Q: What surface of the target does this nanobody cover?

A: It lies along a strand of a sporulation protein from an Oscillospiraceae bacterium, where hydrophobic and aromatic side chains are flanked by arginines. All structures and binding effects described here are computed predictions, not laboratory measurements.

Q: The target sequence is: MRQKSDLLARAIRYLDIPREALPGGFGITVSGQSSMTVRGCRRILHYSAERIRLLLGGKRALSICGRGLVCTVFEGGQATVEGLIETIGFEEVKRDAP

The starting nanobody is: QVQLQESGGGLVQAGDSLRLSCAASGRTSSIDAMGWFRQAPGKEREFVAGIFWGADFTHYADFVKGRFTISRDNVKNTVYLQMNSLKPEDTAVYYCAASVGDVDLSESGDYDYWGQGTQVTVSS

Computed backbone of the complex, before any changes:
């Protein structure tokens, strides 16, 4: 049986480069349904107890839907969202042009 | 559509306080965020403060340094800017803005509706 190594993936691990440091990169860690940390986010685009939207890069948004949502940390390209997380989706930024 | 009307500007002395108001009318249920911007003569318009409508989340420009506070009254569809410890460099026309979609609170191009502005002049 033949296995091929992903040379790029091995080089990234060897250099200890997290994928969210790459252009357009981001990382998400979810703890159950109660907490999530987003790395590589740039701005908050929408904020309510039912929905928080974060800008990831370019025109991509991370939409977090749930109940009792709060952003407890937003610093250094990192956001922590706590509450009851029901839906996590990738969407485009919603903007009205004149 | 949404209409915005600022009020509360005027001439004050350094160290004084002033409260600006921005009343929204029209389809106000569609507002997701509101912000304050200012423009001094010969300078570009710059962000002052912003607030998301759903959960009282606020963001301030670095130069504010705790001197200004943005707040809202959803019953009156009004946003306020309380300005304390005013300095001559705070002299500018202050604009209210509203967004009905996604918005980076600090990005003027993300706001859909704008007020006419109210002059704040701080003498030394």
């Amino acid at each position: 049986m033949r296995q091929k190594s992903d040379l790029l993936a091995r080089a990234i691990r060897y250099l200890d480069i997290p994928r969210e440091a790459l252009p357009g990169g981001f990382g998400i860690t979810v703890s159950g349904q109660s907490s999530m940390t987003v790395r590589g986010c740039r701005r908050i685009l929408h904020y309510s107890a039912e929905r928080i939207r974060l800008l990831l890069g370019g025109k991509r948004a991370l939409s977090i839907c749930g109940r009792g949502l709060v952003c407890t940390v937003f610093e250094g390209g990192q956001a922590t969202v706590e509450g009851l997380i029901e839906t996590i989706g990738f969407e485009e930024v919603k903007r009205d042009a004149p | 559509q949404v209409q915005l009307q600022e009020s509360g500007g005027g001439l004050v002395q350094a160290g004084d306080s002033l409260r600006l108001s921005c009343a929204a009318s029209g389809r106000t249920s569609s507002i997701d965020a509101m912000g304050w911007f200012r423009q001094a003569p010969g300078k570009e318009r710059e962000f002052v403060a912003g607030i998301f409508w759903g959960a009282d989340f606020t963001h301030y420009a670095d130069f504010v340094k705790g001197r200004f506070t943005i707040s809202r009254d959803n019953v009156k569809n009004t946003v306020y800017l309380q300005m304390n410890s005013l300095k001559p460099e705070d002299t500018a026309v202050y604009y209210c803005a509203a967004s009905v979609g996604d918005v980076d609170l600090s990005e003027s191009g993300d706001y859909d509706y704008w007020g006419q502005g109210t002059q704040v002049t701080v003498s030394s």

Numbering each chain sequentially, without an antibody scheme, what does the binder replacement Phe57→Tyr do?

A: Predicted binding is essentially unchanged, so Phe57 stays. Either ring at this CDR2 position rests against the target's Ile44 and Tyr47, and the added hydroxyl finds no new partner.

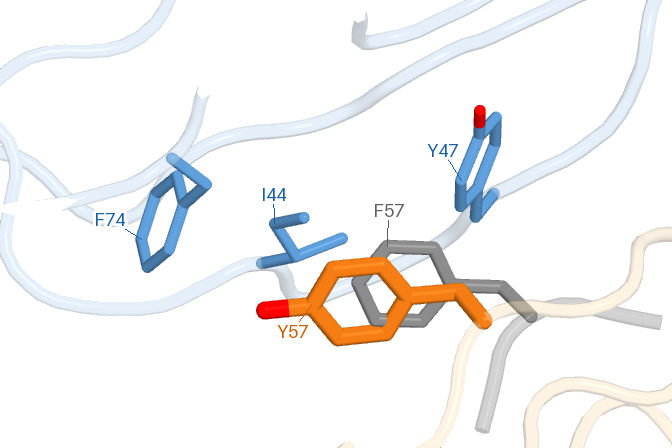
Phe57→Tyr, with the old side chain gray, the new one orange, and target residues Ile44, Tyr47 and Phe74 blue. Here and below, any dashes link polar atoms that lie close in one sampled model; the text goes by what most predictions agree on, which may be fewer bonds.

Q: What about Gly54→Val + Ala55→Leu, also in CDR2?

A: The pair is computed to be unfavorable. Gly54 grazes the target's Tyr47 and Ser48, and Ala55 sits against Tyr47. The bulkier mutant has no reliable placement, perhaps through crowding, though neither replacement can be singled out.

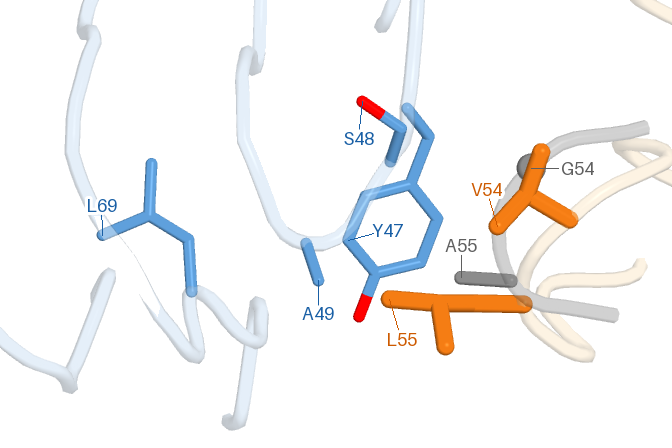
Gly54→Val + Ala55→Leu beside target Tyr47, Ser48 and Ala49.

Q: And Asp32→Asn in CDR1?

A: That is a predicted gain, and it becomes the current lead. Aspartate simply leans on the target's His46. Asparagine keeps that contact and hydrogen-bonds to His46 and the target's Leu45 backbone, plausibly because an amide can donate hydrogen bonds that a carboxylate cannot.

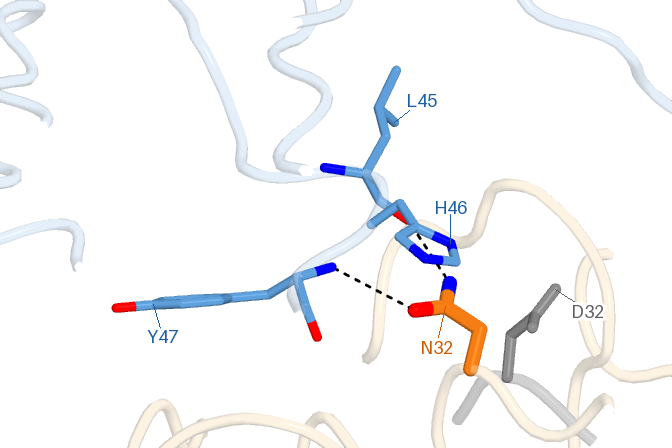
Asp32→Asn with target Leu45, His46 and Tyr47.

Q: With Asn32 in place, how does Phe57→Arg + Asp104→Glu fare?

A: It is computed to be neutral and is not kept. Arg57 still lies against the target's Ile44 and Tyr47, trading contact with Phe74 for packing and a backbone hydrogen bond at Cys71. In CDR3, Glu104 preserves the salt bridge to target Arg43. The binder's Gly54 also gains a backbone hydrogen bond with Tyr47, without net benefit.

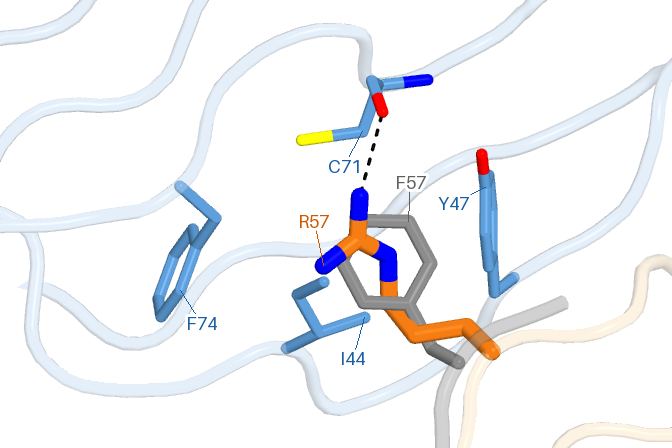
Phe57→Arg among target Ile44, Tyr47, Cys71 and Phe74.

Q: What happens with Asp102→Val in CDR3?

A: It is predicted to diminish binding sharply. Asp102 forms a salt bridge with the target's Arg53, hydrogen-bonds to its Lys94 backbone and touches its Leu45 and Val93. Valine's side chain can make neither polar interaction, which probably explains why the mutant finds no dependable binding position.

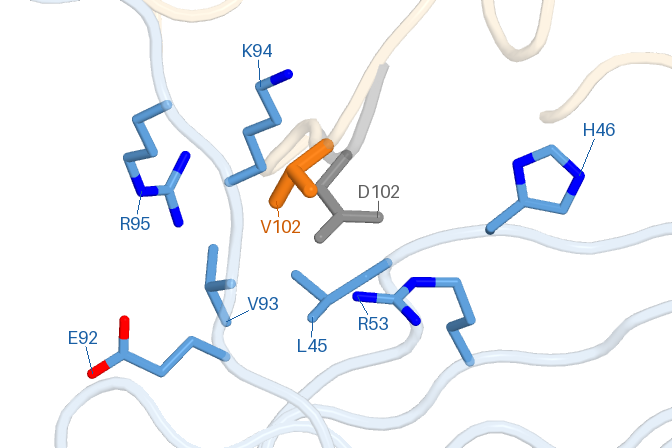
Asp102→Val overlaid on the earlier pose, near target Leu45, Arg53 and Lys94.

Q: And Asp102→Gln + Asp110→Trp?

A: A large predicted loss follows. These CDR3 aspartates pair with the target's Arg53 and Arg95, respectively. Both replacements are uncharged, and the mutant's placement becomes uncertain, but their separate costs are unknown.

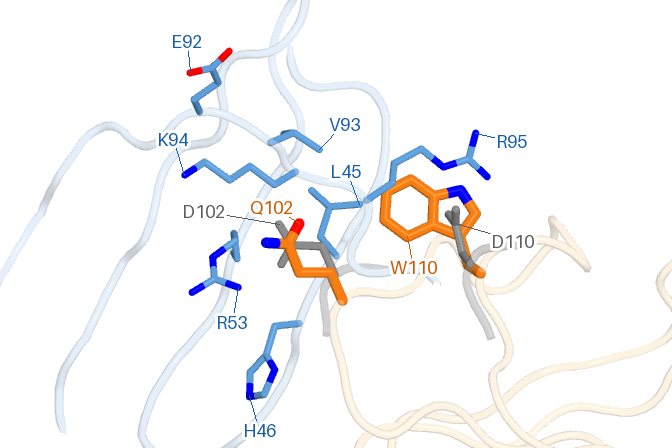
Asp102→Gln + Asp110→Trp near target Arg53, Lys94 and Arg95.

Q: What does Gly54→Arg + Ser106→Glu do?

A: It is predicted to boost binding, and both replacements join Asn32 in the current lead. Arg54 settles against target Ser48, which glycine only brushes. In CDR3, Ser106 has no consistent partner, whereas Glu106 forms a salt bridge with target Arg43. Either or both could account for the gain.

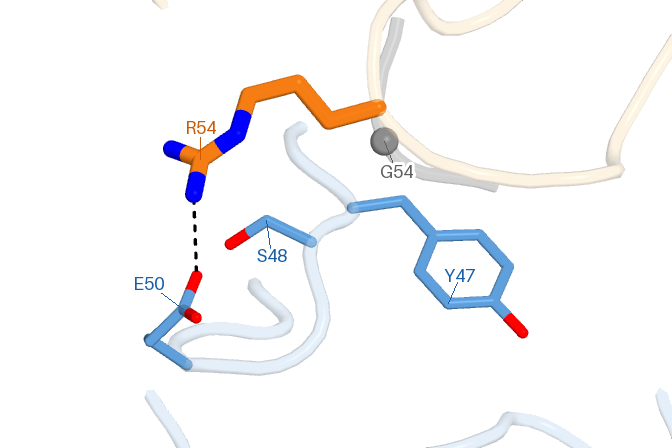
Gly54→Arg beside target Tyr47, Ser48 and Glu50.

Q: How about Asp102→Glu + Tyr113→Asn?

A: This is computed to be strongly unfavorable, with no trustworthy arrangement of the complex. Glutamate keeps the charge but is longer, so it may fit poorly between the target's Arg53 and Lys94 backbone. Tyr113, in CDR3, has no regular target contact, but replacing it could affect the loop's shape.

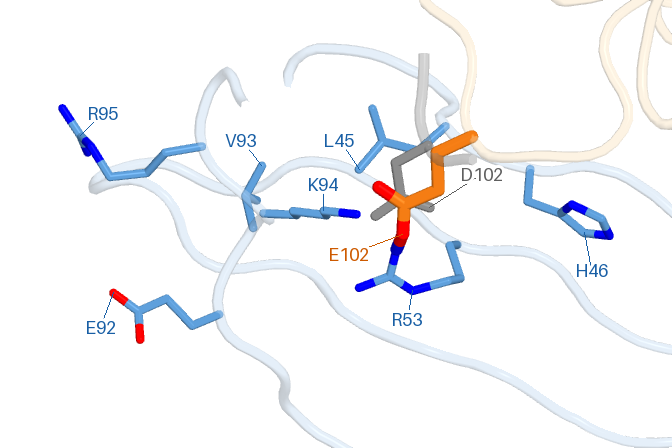
Asp102→Glu with target Arg53, Val93 and Lys94.

Q: And Arg54→Asn + Asp102→Ser?

A: The predicted loss is large. Ser102 hydrogen-bonds to target Arg53 but lacks aspartate's salt bridge and other contacts, while Asn54 only skims target Tyr47 and Ser48. The binder shifts, and although it picks up contacts elsewhere, Asn32 loses its hydrogen bond to target His46 and Asp104 its packing against target Arg43.

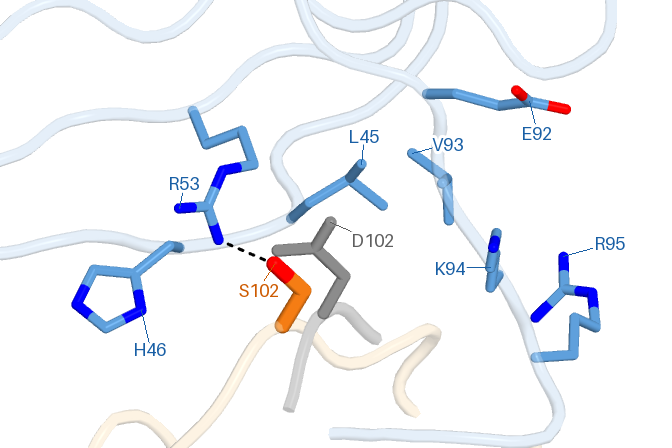
Asp102→Ser near target Leu45, Arg53 and Lys94.

Q: What comes of Val103→Tyr + Tyr113→Val, both in CDR3?

A: Together they are predicted to diminish binding greatly. Val103 pairs backbone to backbone with the target's Leu45, and the mutant cannot be placed with confidence. A bulky ring might disrupt that pairing, though an indirect effect from position 113 is also possible.

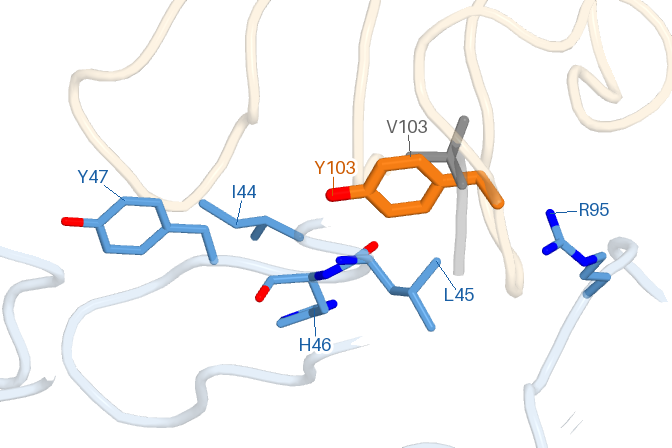
Val103→Tyr overlaid on the earlier pose, by target Ile44, Leu45 and His46.

Q: What about Ala55→Ile?

A: It is computed to be highly unfavorable. Isoleucine keeps alanine's contact with target Tyr47 and reaches Ile44, but the binder moves. Its Asn32 hydrogen bond and Phe52 packing at target His46 disappear, as does an Asp102 hydrogen bond to the target's Lys94 backbone. Here the added packing apparently fails to repay the shift.

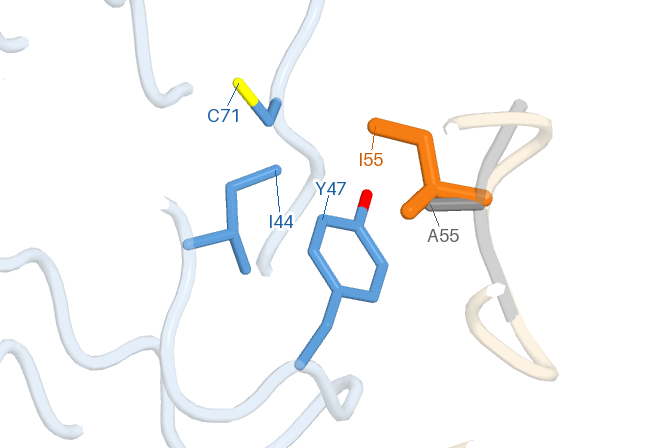
Ala55→Ile near target Ile44, Tyr47 and Cys71, with the old binder overlaid on the new pose.

Q: And Phe52→Ser + Phe57→Leu in CDR2?

A: That gives a large predicted loss. Phe52 spans the target strand from Ile44 to Tyr47, and Phe57 covers its Ile44, Tyr47 and Phe74. Without these rings no convincing complex emerges, probably because smaller side chains bury less of this hydrophobic patch.

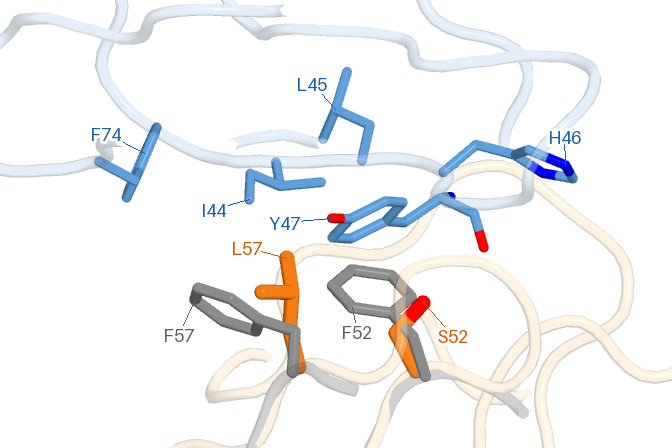
Phe52→Ser + Phe57→Leu overlaid on the earlier pose, with target Ile44, Tyr47 and Phe74.

Q: How does Arg54→Ser + Asp102→Val compare with the current lead?

A: It is predicted to diminish binding severely, leaving the binder's position unresolved. The side chains that meet target Ser48 and Arg53 are both gone. Val102 is already damaging alone, so it is the likelier cause.

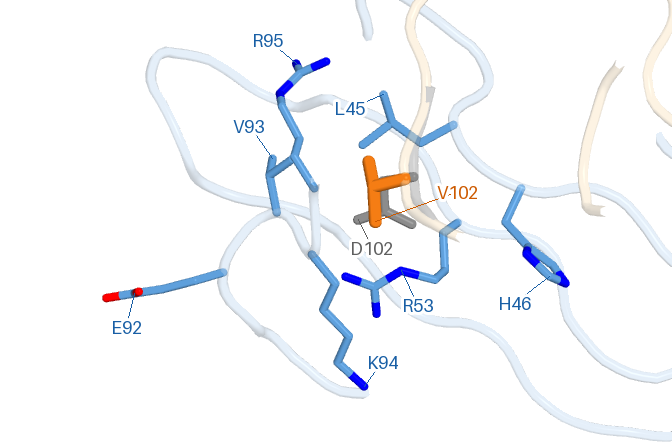
Asp102→Val overlaid on the earlier pose, beside target Arg53, Val93 and Lys94.

Q: What about Phe52→Met + Val100→Thr?

A: The outcome is a steep predicted loss. Met52 touches only Ile44 of the target strand that phenylalanine covers, and Thr100, in CDR3, gives up valine's contact with target Ala97. Hydrogen bonds to target His46 and Lys94 also vanish, although Phe57 gains contact with target Cys71. A flexible chain may be a poor substitute for the ring, but either replacement could contribute.

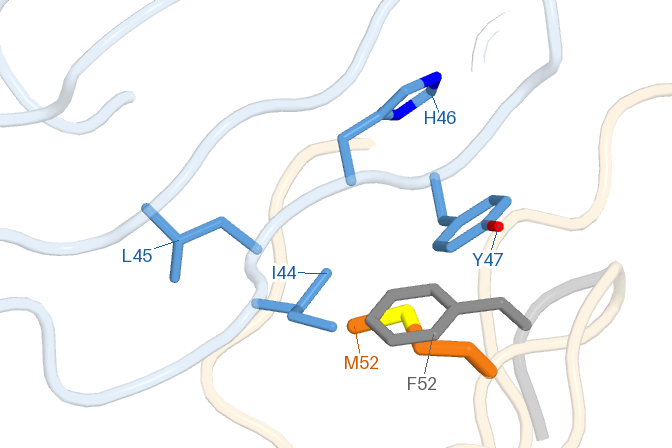
Phe52→Met against target Ile44, Leu45, His46 and Tyr47.

Q: And Ala55→Ile + Asp104→Tyr?

A: This is a large predicted gain, and the mutant becomes the current lead. Asp104 engages only target Arg43. Tyrosine gives up that salt bridge but nestles among the target's Arg43, Leu45, Leu55 and loop residues Arg95 to Pro98, hydrogen-bonding to the Arg95 and Ala97 backbones.

Ile55 again reaches target Ile44, and the binder shifts. Asn32 swaps its hydrogen bond from target His46 to the Tyr47 backbone, and Phe52 leaves both those residues. Arg54 gains target Tyr47, and Glu106 gains target Pro98. Since Ile55 alone is strongly unfavorable, Tyr104 appears to drive the gain.

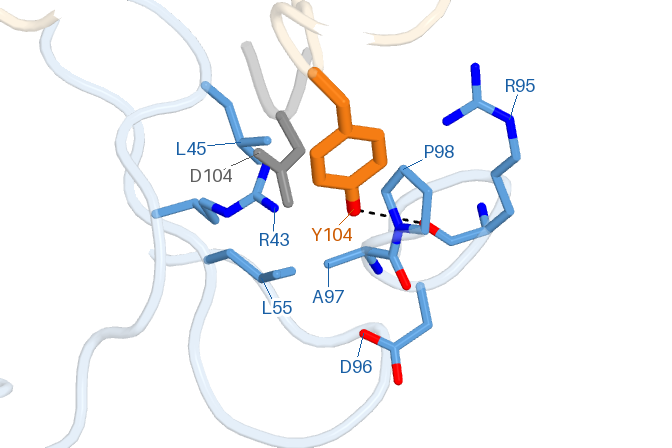
Asp104→Tyr among target Arg43, Leu45, Leu55 and Arg95 to Pro98.

Q: On that background, what does Asp102→Tyr do?

A: It is computed to be very unfavorable. Asp102 still touches target Leu45 and pairs with Arg53, and with tyrosine no credible binding position remains. Lost charge and added bulk are both plausible reasons.

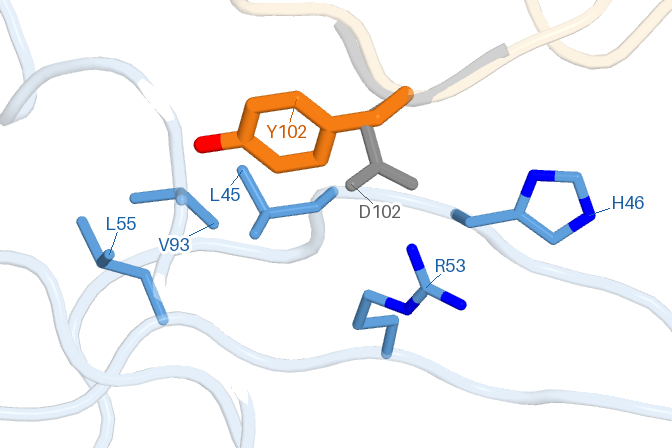
Asp102→Tyr overlaid on the earlier pose, near target Leu45, Arg53 and Leu55.

Q: Which design comes out best overall?

A: The one carrying Asp32→Asn + Gly54→Arg + Ala55→Ile + Asp104→Tyr + Ser106→Glu. It shows a large predicted gain over the start, with a confidently modelled interface.

Its sequence is: QVQLQESGGGLVQAGDSLRLSCAASGRTSSINAMGWFRQAPGKEREFVAGIFWRIDFTHYADFVKGRFTISRDNVKNTVYLQMNSLKPEDTAVYYCAASVGDVYLEESGDYDYWGQGTQVTVSS

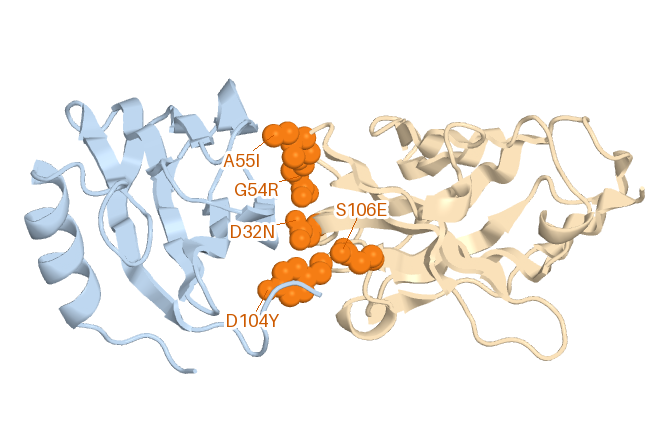
The final complex, with the target pale blue, the binder pale orange and side chains that differ from the start as orange spheres.

Q: So what does this target want from a binder?

A: The predictions favor hydrogen bonds to the target's strand backbone, from an amide at binder position 32 and the main chain of Val103. They favor phenylalanine at 52 over the target's Ile44 and Leu45, while 57 tolerates tyrosine or, alongside Glu104, arginine.

In CDR3, they favor aspartate at 102 facing target Arg53, and tyrosine at 104 fitting between the target's strands and loop. Acids at 106 and 110 complement target Arg43 and Arg95, and Arg54 adds packing, though none of these is assessed alone.

The predictions argue against removing the Phe52 ring or enlarging position 55 without Tyr104. Above all, they favor keeping Asp102, since every mutant lacking it shows a large predicted loss.